The target was bacterial large ribosomal subunit protein bL12, which helps recruit translation factors to the ribosome.

Target sequence: MGDVAGVMNGVKGLSDEERSQVVLETIASGSVIWLSNLKKQFETKFGVTAAVAMAAGPAAAGPAAAAAPEAPTSFDVILEPSTPDKKIGVIKVVRTMTDLGLKEAKQLVDEAPKTLKTGLSKEDAEKVKKEIEAAGGVCKIKGS

The site had two parts. One ran from Ser20 to Val48 of the target and was rich in nonpolar side chains. The other, from Pro84 to Asp110, mixed nonpolar residues with charged ones, many of them lysines. The binder was an 86-residue miniprotein with three helices, and its starting design served as the first baseline.

Starting binder: SHLSRREQIKLLIRIFAKVAKQWVEAMENSKDKKIKREVEENAELVEELFKDVKKKKFSDEQLAQIGKNQLDLLIEMRALIEKDQQ

Predicted complex (target, then binder):
């Protein structure tokens, strides 16, 4: 059980630079568990929730039977430009679905619009689209 | 003397980038090249987010999301570092 009040009294006597250094070293020494708890506190303090939780929040009725573009039997997914605040989430999802390294996935996102996947079934193309949108990205499905 | 909410978030974004750099430096002598590369790649993203905040205008909500994204990256880096130390 820590003595937060005592620590805060000591911090009050420090310059702004010294306070920043204390915060930096505190974070740098943190365990995975400690950092995970810090993230939860950050989300609460600054009103940020996990974007994935919002995307999953509606108890989605099962997949809508979407009237996807007809005639084509093979589909491409085109990644559209991401806003700067969504880019990291999109990069992570792209890495997972393409097995690209982080640098290559970043380049693909930066160069959008770019073809992300080709030759997919309609069902698989919709799955890819859902994953990108859950990360806050935008993409299009195009018949090939 | 209290920092605004916006100033608090920007300060944290800067500090998160400094933490990532410090961890990469601490990994200089790691012999596990795969873990070292993954730590370095995550740190590059943390730094890029900090640079974006300096170059572009973001709303308070966007800044908070950026800070959260940096924390996600730091958590991944810390897990890799702890694995390397075992």

The structures and binding effects described here, however plausible, were computed rather than measured.

## Round 1: Leu45Phe

In the Leu45Phe variant, the binder's predicted hold on the target was unchanged. Leu45, in helix 2, lay against the target's Ile88 and Leu102, and the larger ring also reached Ile91 and Lys92. Nearby, binder Glu48 lost its salt bridges to target Lys87 and Lys106, while binder Asp52 gained one to Lys106. These changes may have cancelled out, and the baseline kept leucine.

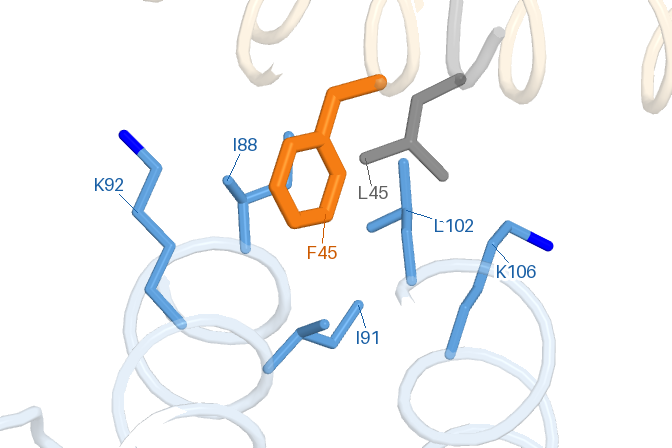
Leu45Phe near target Ile88, Ile91, Lys92 and Leu102, with the old side chain gray, the new one orange and target residues blue. These views use one predicted model apiece and draw its polar contacts as dashes; the text follows the consensus of the predictions, so the two can differ.

## Round 2: Trp23Val

Predicted binding after Trp23Val was about the same. Trp23, in helix 1, hydrogen-bonded to the backbone of target Ala28 and rested against Ala28 and Leu35. Valine kept only the nonpolar contact with Ala28, suggesting that the large ring and its hydrogen bond were dispensable. The swap was not adopted.

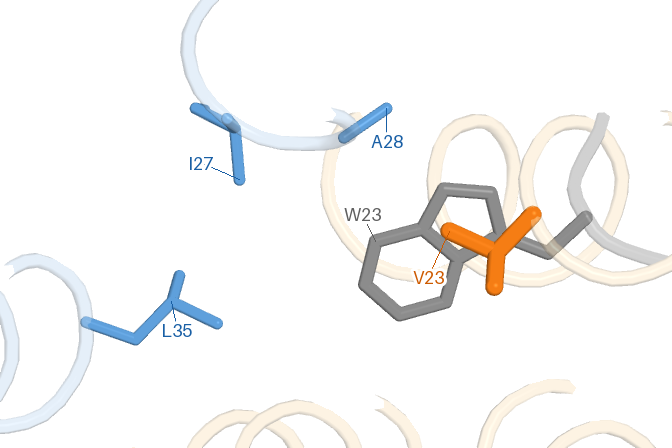
Trp23Val beside target Ile27, Ala28 and Leu35.

## Round 3: Glu76Phe

The binder bearing Glu76Phe was predicted to engage the target about as tightly as the baseline did. Glu76, in helix 3, formed a salt bridge with target Lys92, which phenylalanine only grazed. Surface salt bridges often contribute little because water competes for both charges, and that may have applied here. Glutamate stayed.

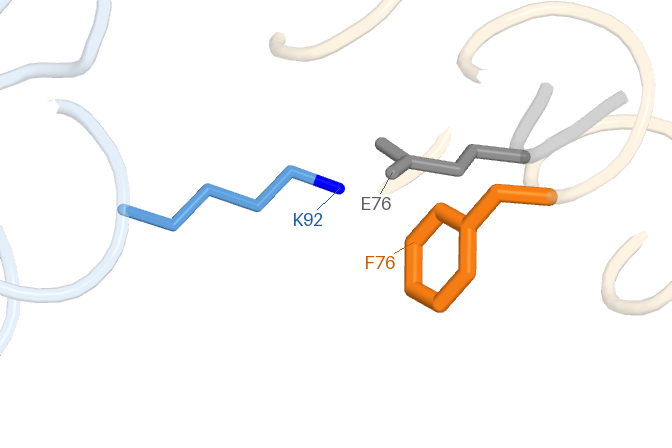
Glu76Phe beside target Lys92.

## Round 4: Arg78Asn

With Arg78Asn, the binder's modelled hold was far weaker. Arg78, in helix 3, hydrogen-bonded to the backbone of target Gly30 and lay along Ser31, Val32 and Leu35. Asparagine bonded to the backbones of both Gly30 and Val32 but lost the Ser31 contact. Its shorter reach, or its poorer fit to a helix, may have outweighed the added hydrogen bonding. The swap was discarded.

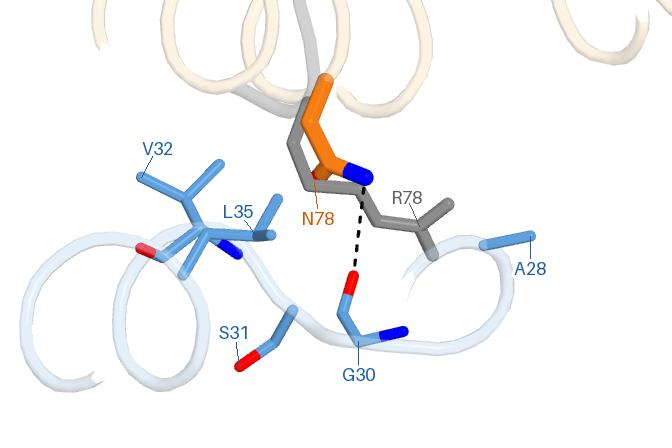
Arg78Asn with target Gly30, Ser31, Val32 and Leu35.

## Round 5: Trp23Asn

Computed binding after Trp23Asn was essentially the same. Asparagine gave up tryptophan's contacts with target Ala28 and Leu35 and made no lasting ones of its own. Together with the valine result, this suggested that binder position 23 carried little of the interface. The baseline was unchanged.

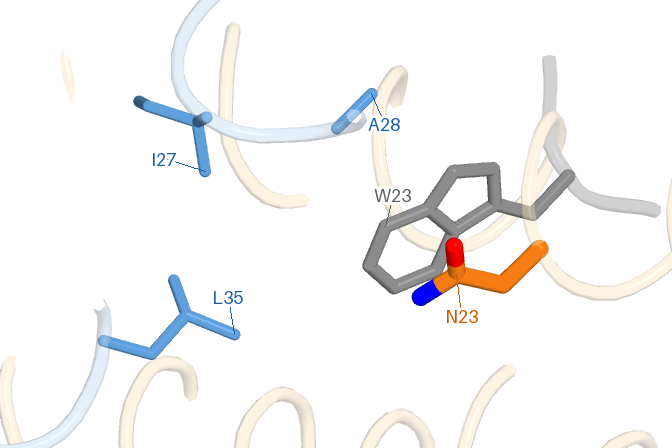
Trp23Asn near target Ile27, Ala28 and Leu35.

## Round 6: Arg78Glu

The Arg78Glu binder was expected to engage the target as tightly as the baseline did. Glutamate lost the hydrogen bond to target Gly30 but, like arginine, lay along Ser31, Val32 and Leu35. Neither the positive charge nor that bond therefore seemed essential. What arginine and glutamate shared, and asparagine lacked, was a longer, helix-friendly side chain that reached Ser31. Arginine was retained.

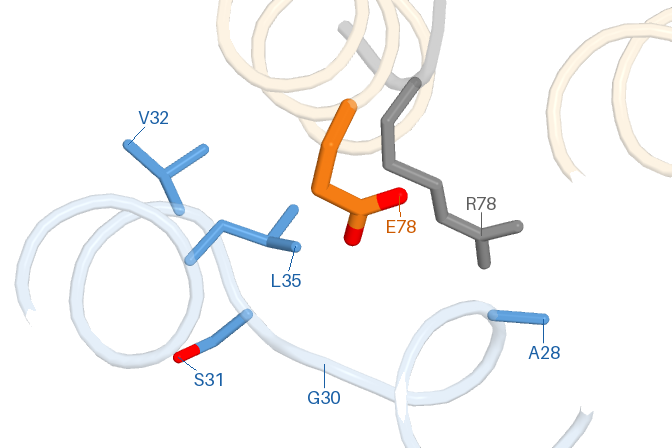
Arg78Glu with target Gly30, Ser31, Val32 and Leu35.

## Round 7: Ala64Phe

In the Ala64Phe variant, the predicted hold was unchanged. Ala64, in helix 3, only skimmed the target's Phe42, Phe46 and Val48, whereas the ring settled against Phe42, Glu43, Phe46 and Gly47. Binder Lys68 meanwhile moved away from target Lys39 and lost touch with Val48. The broader contact brought no evident net gain, and alanine stayed.

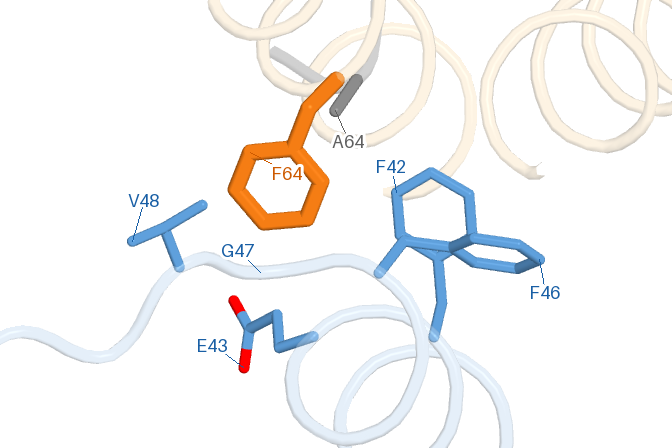
Ala64Phe among target Phe42, Glu43, Phe46, Gly47 and Val48.

## Round 8: Lys68Val

Predicted binding after Lys68Val was stronger. Lys68, in helix 3, touched the target's Lys39, Phe42, Glu43 and Val48, with its positive charge close to that of Lys39. Valine touched just the nonpolar Phe42 and Val48. It probably helped by removing the repulsion while still covering that patch. Ala64Phe had also separated the lysines, without benefit, so the nonpolar fit may have mattered too. This variant became the baseline.

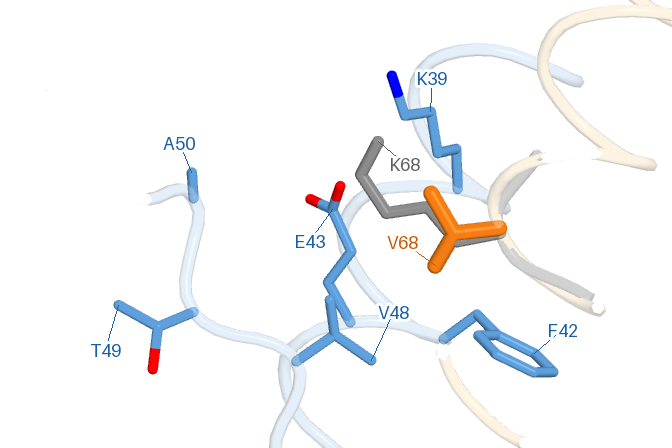
Lys68Val with target Lys39, Phe42, Glu43 and Val48.

## Round 9: Ile9Leu

The binder bearing Ile9Leu was modelled as engaging the target as tightly as the new baseline did. Ile9, in helix 1, leaned on target Phe46, and leucine reached Phe42 as well. The two side chains are alike in size and hydrophobicity, and either seemed to suit this aromatic surface. Isoleucine remained.

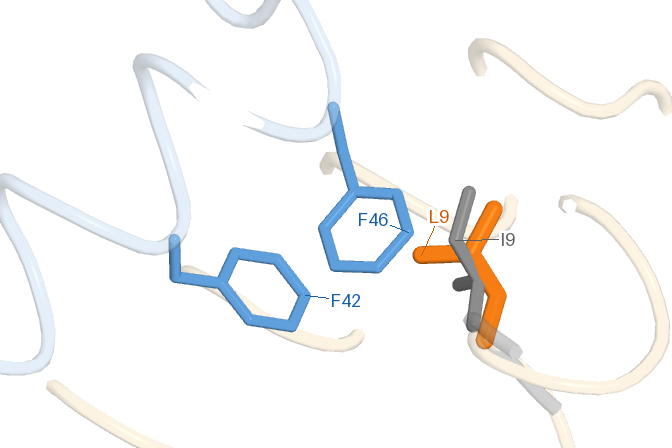
Ile9Leu against target Phe42 and Phe46.

## Round 10: Leu74Phe

With Leu74Phe, the binder's computed hold was unchanged. Leu74, in helix 3, had only marginal contact with target Leu35, while phenylalanine met Ile27. Elsewhere, binder Glu48 lost its salt bridges and binder Asn42 gained a hydrogen bond to target Lys92. The extra bulk was accommodated without apparent benefit and was not carried forward.

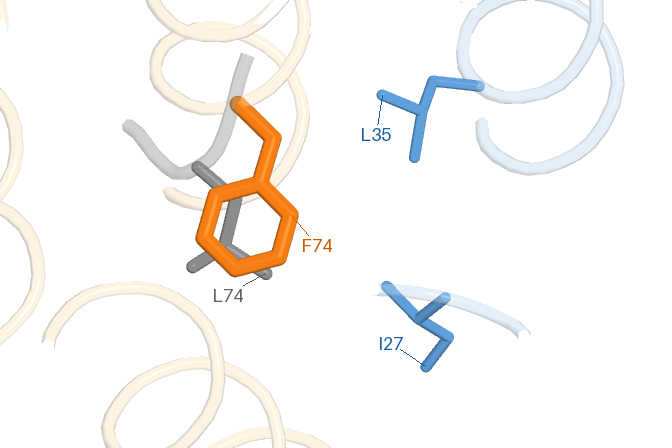
Leu74Phe near target Ile27 and Leu35.

## Round 11: Glu82Gly

Modelled binding after Glu82Gly was about the same. Glu82, late in helix 3, hydrogen-bonded to the backbone of target Val32. Glycine made no persistent contact, although binder Ile75 now touched target Ser36. This bond at the rim of the interface apparently counted for little. The baseline kept glutamate.

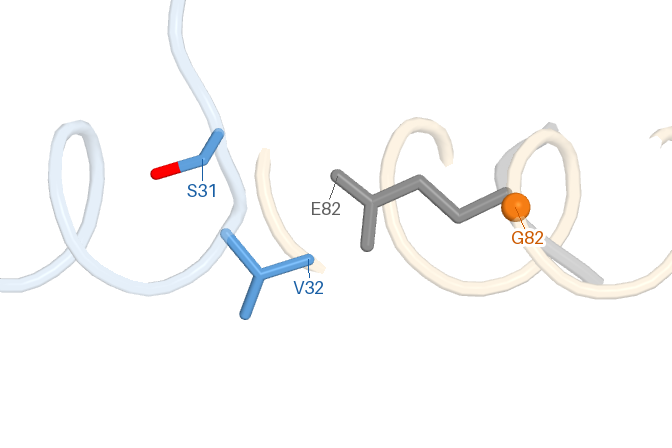
Glu82Gly near target Ser31 and Val32.

## Round 12: Arg5Trp

The Arg5Trp binder was predicted to engage the target as tightly as the baseline did. Arg5, early in helix 1, hydrogen-bonded to the backbone of target Lys45 and lay against Phe46. Tryptophan lost the bond but kept the Phe46 contact, where an aromatic ring seemed no better than arginine's long chain. The swap was set aside.

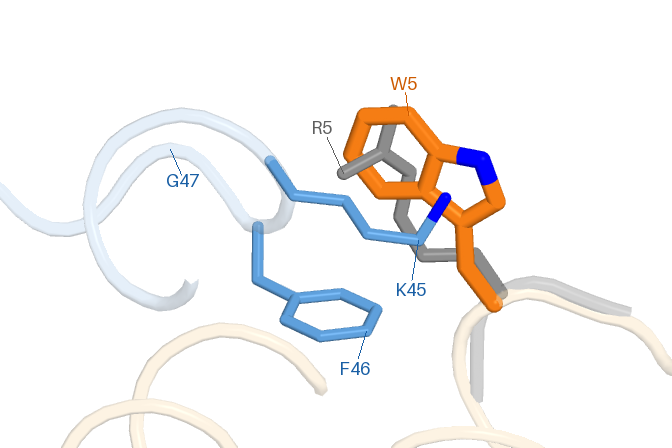
Arg5Trp beside target Lys45, Phe46 and Gly47.

## Round 13: Leu45Phe with Val68 in place

When Leu45Phe was made on the Val68 baseline, the predicted hold was weaker. Leucine here touched the target's Ile88, Leu102 and Lys106, and the ring traded Lys106 for Ile91 and Lys92. Binder Glu48 again lost its salt bridges, this time with no replacement from Asp52. Those bridges had also vanished in neutral rounds, however, so the contacts did not fully explain the drop. A swap tolerated on one background had been unfavorable on another, and leucine stayed.

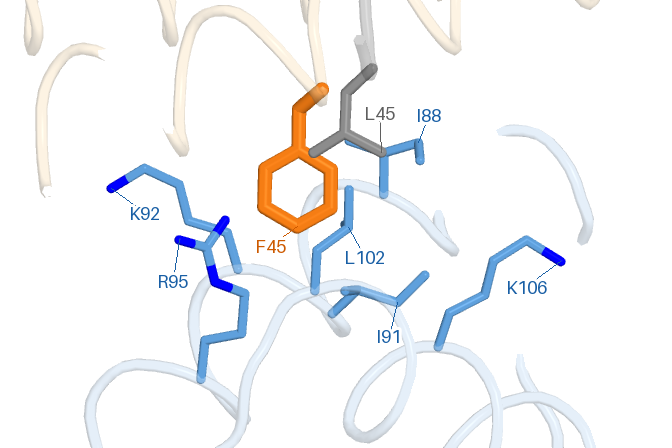
Leu45Phe among target Ile88, Ile91, Lys92, Leu102 and Lys106.

## Round 14: Arg5Met

Expected binding after Arg5Met was the same as the baseline's. Methionine, long and flexible but uncharged, preserved arginine's contact with target Phe46 without the hydrogen bond to Lys45. Charge again seemed unnecessary here. The swap was not kept.

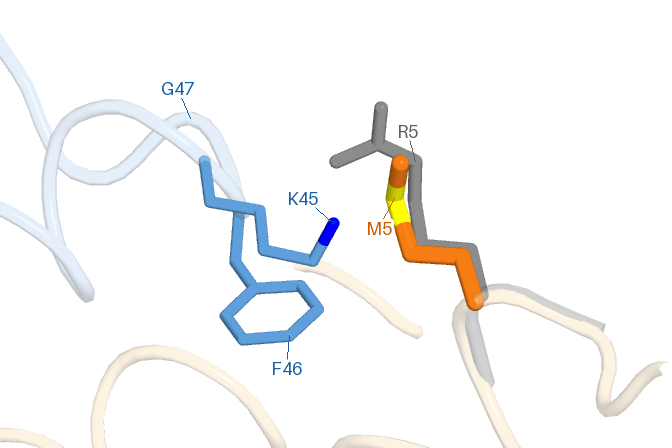
Arg5Met beside target Lys45, Phe46 and Gly47.

## Round 15: Arg5Leu

The binder bearing Arg5Leu engaged the target about as tightly as the baseline did in the predictions. Leucine likewise kept the contact with target Phe46 and lost the backbone bond, while binder Glu76 gained a salt bridge to target Arg95. Position 5 appeared to accept varied side chains, all of which reached Phe46. Arginine remained.

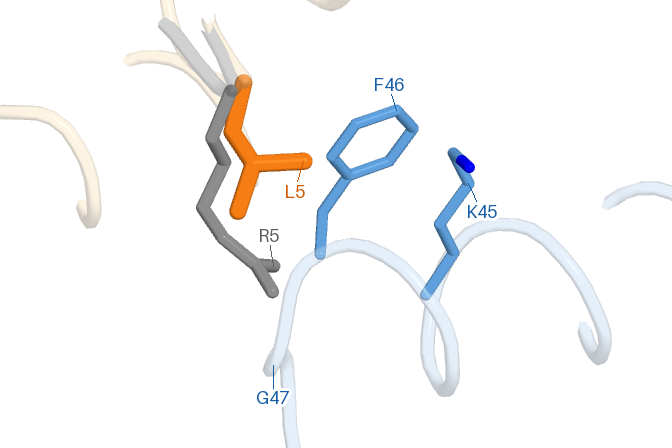
Arg5Leu beside target Lys45, Phe46 and Gly47.

## Round 16: Val19Tyr

In the Val19Tyr variant, the binder's predicted hold was far weaker. Val19, in helix 1, nestled among the target's Leu24, Ile27 and Ala28. Tyrosine hydrogen-bonded to the backbones of Ile27 and Ala28 but lost Leu24, and binder Trp23 came away from Ala28. The ring was probably too large for a spot that valine filled closely. The baseline kept valine.

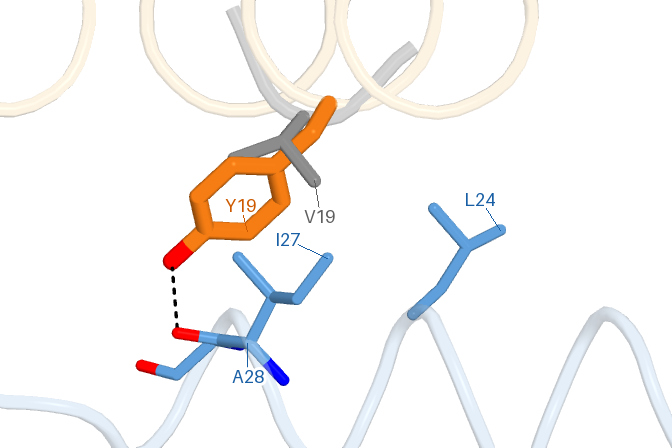
Val19Tyr with target Leu24, Ile27 and Ala28.

## Round 17: Val19His

Computed binding after Val19His was far weaker. Histidine still touched target Ile27 and Ala28 but, like tyrosine, lost Leu24 and separated binder Trp23 from Ala28. Since replacing Trp23 had been tolerated earlier, the likelier cause was the poor fit of a polar ring in this small nonpolar space. This swap was also discarded.

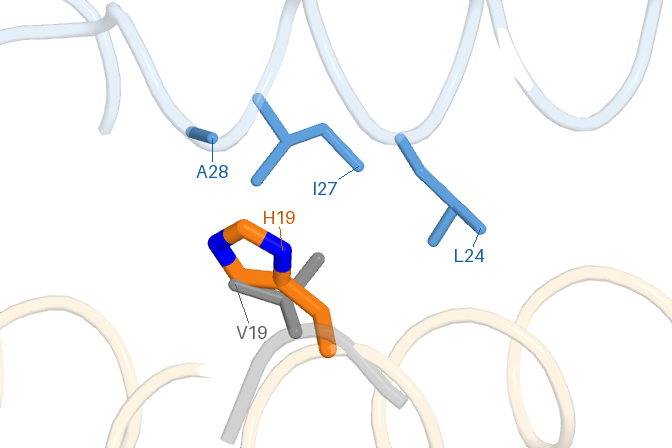
Val19His with target Leu24, Ile27 and Ala28.

## Round 18: Asn42Arg

The binder bearing Asn42Arg was predicted to engage the target more tightly than the baseline did. Asn42, in helix 2, scarcely reached target Leu102, whereas arginine lay against it. Elsewhere, binder Ile75 gained contact with target Ser36, and binder Arg5 shifted its backbone bond from target Lys45 to Phe46. Covering Leu102 with arginine's hydrocarbon stem may have helped, although the new charge sat near target Arg95, so the contacts gave only a partial explanation. The swap joined the baseline.

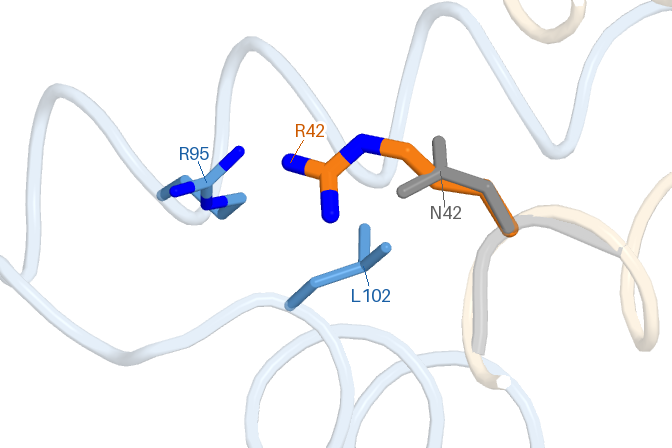
Asn42Arg beside target Arg95 and Leu102.

## What the predictions favored

The best design was Lys68Val + Asn42Arg. It was predicted to bind far better than the starting design, and its interface was modelled with confidence.

Final binder: SHLSRREQIKLLIRIFAKVAKQWVEAMENSKDKKIKREVEERAELVEELFKDVKKKKFSDEQLAQIGVNQLDLLIEMRALIEKDQQ

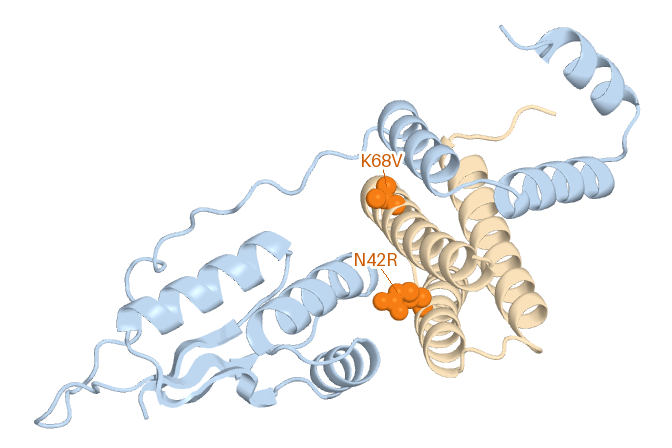
The whole final complex, with the target pale blue, the binder pale orange and the side chains changed by Lys68Val + Asn42Arg as orange spheres.

The predictions favored well-fitted nonpolar contact. At binder position 19, that meant compact valine against target Leu24, Ile27 and Ala28. At 68, it meant a small nonpolar side chain against target Phe42 and Val48. Leucine was the safer choice at 45, facing target Ile88 and Leu102. Length seemed useful at 42, where arginine reached target Leu102, and at 78, where either arginine or glutamate spanned target Ser31, Val32 and Leu35.

Binder positions 5, 9, 23, 64, 74, 76 and 82 tolerated the swaps tried but gained nothing. Binder Leu12, Phe16, Leu71 and Ile75 also lined the interface, though they were never varied.

The choices to avoid were bulky polar rings at binder position 19, asparagine at 78, phenylalanine at 45 alongside Val68, and lysine at 68 next to target Lys39. Extra hydrogen bonds did not rescue a side chain that seemed to fit poorly, and a nearby like charge did not always rule a swap out.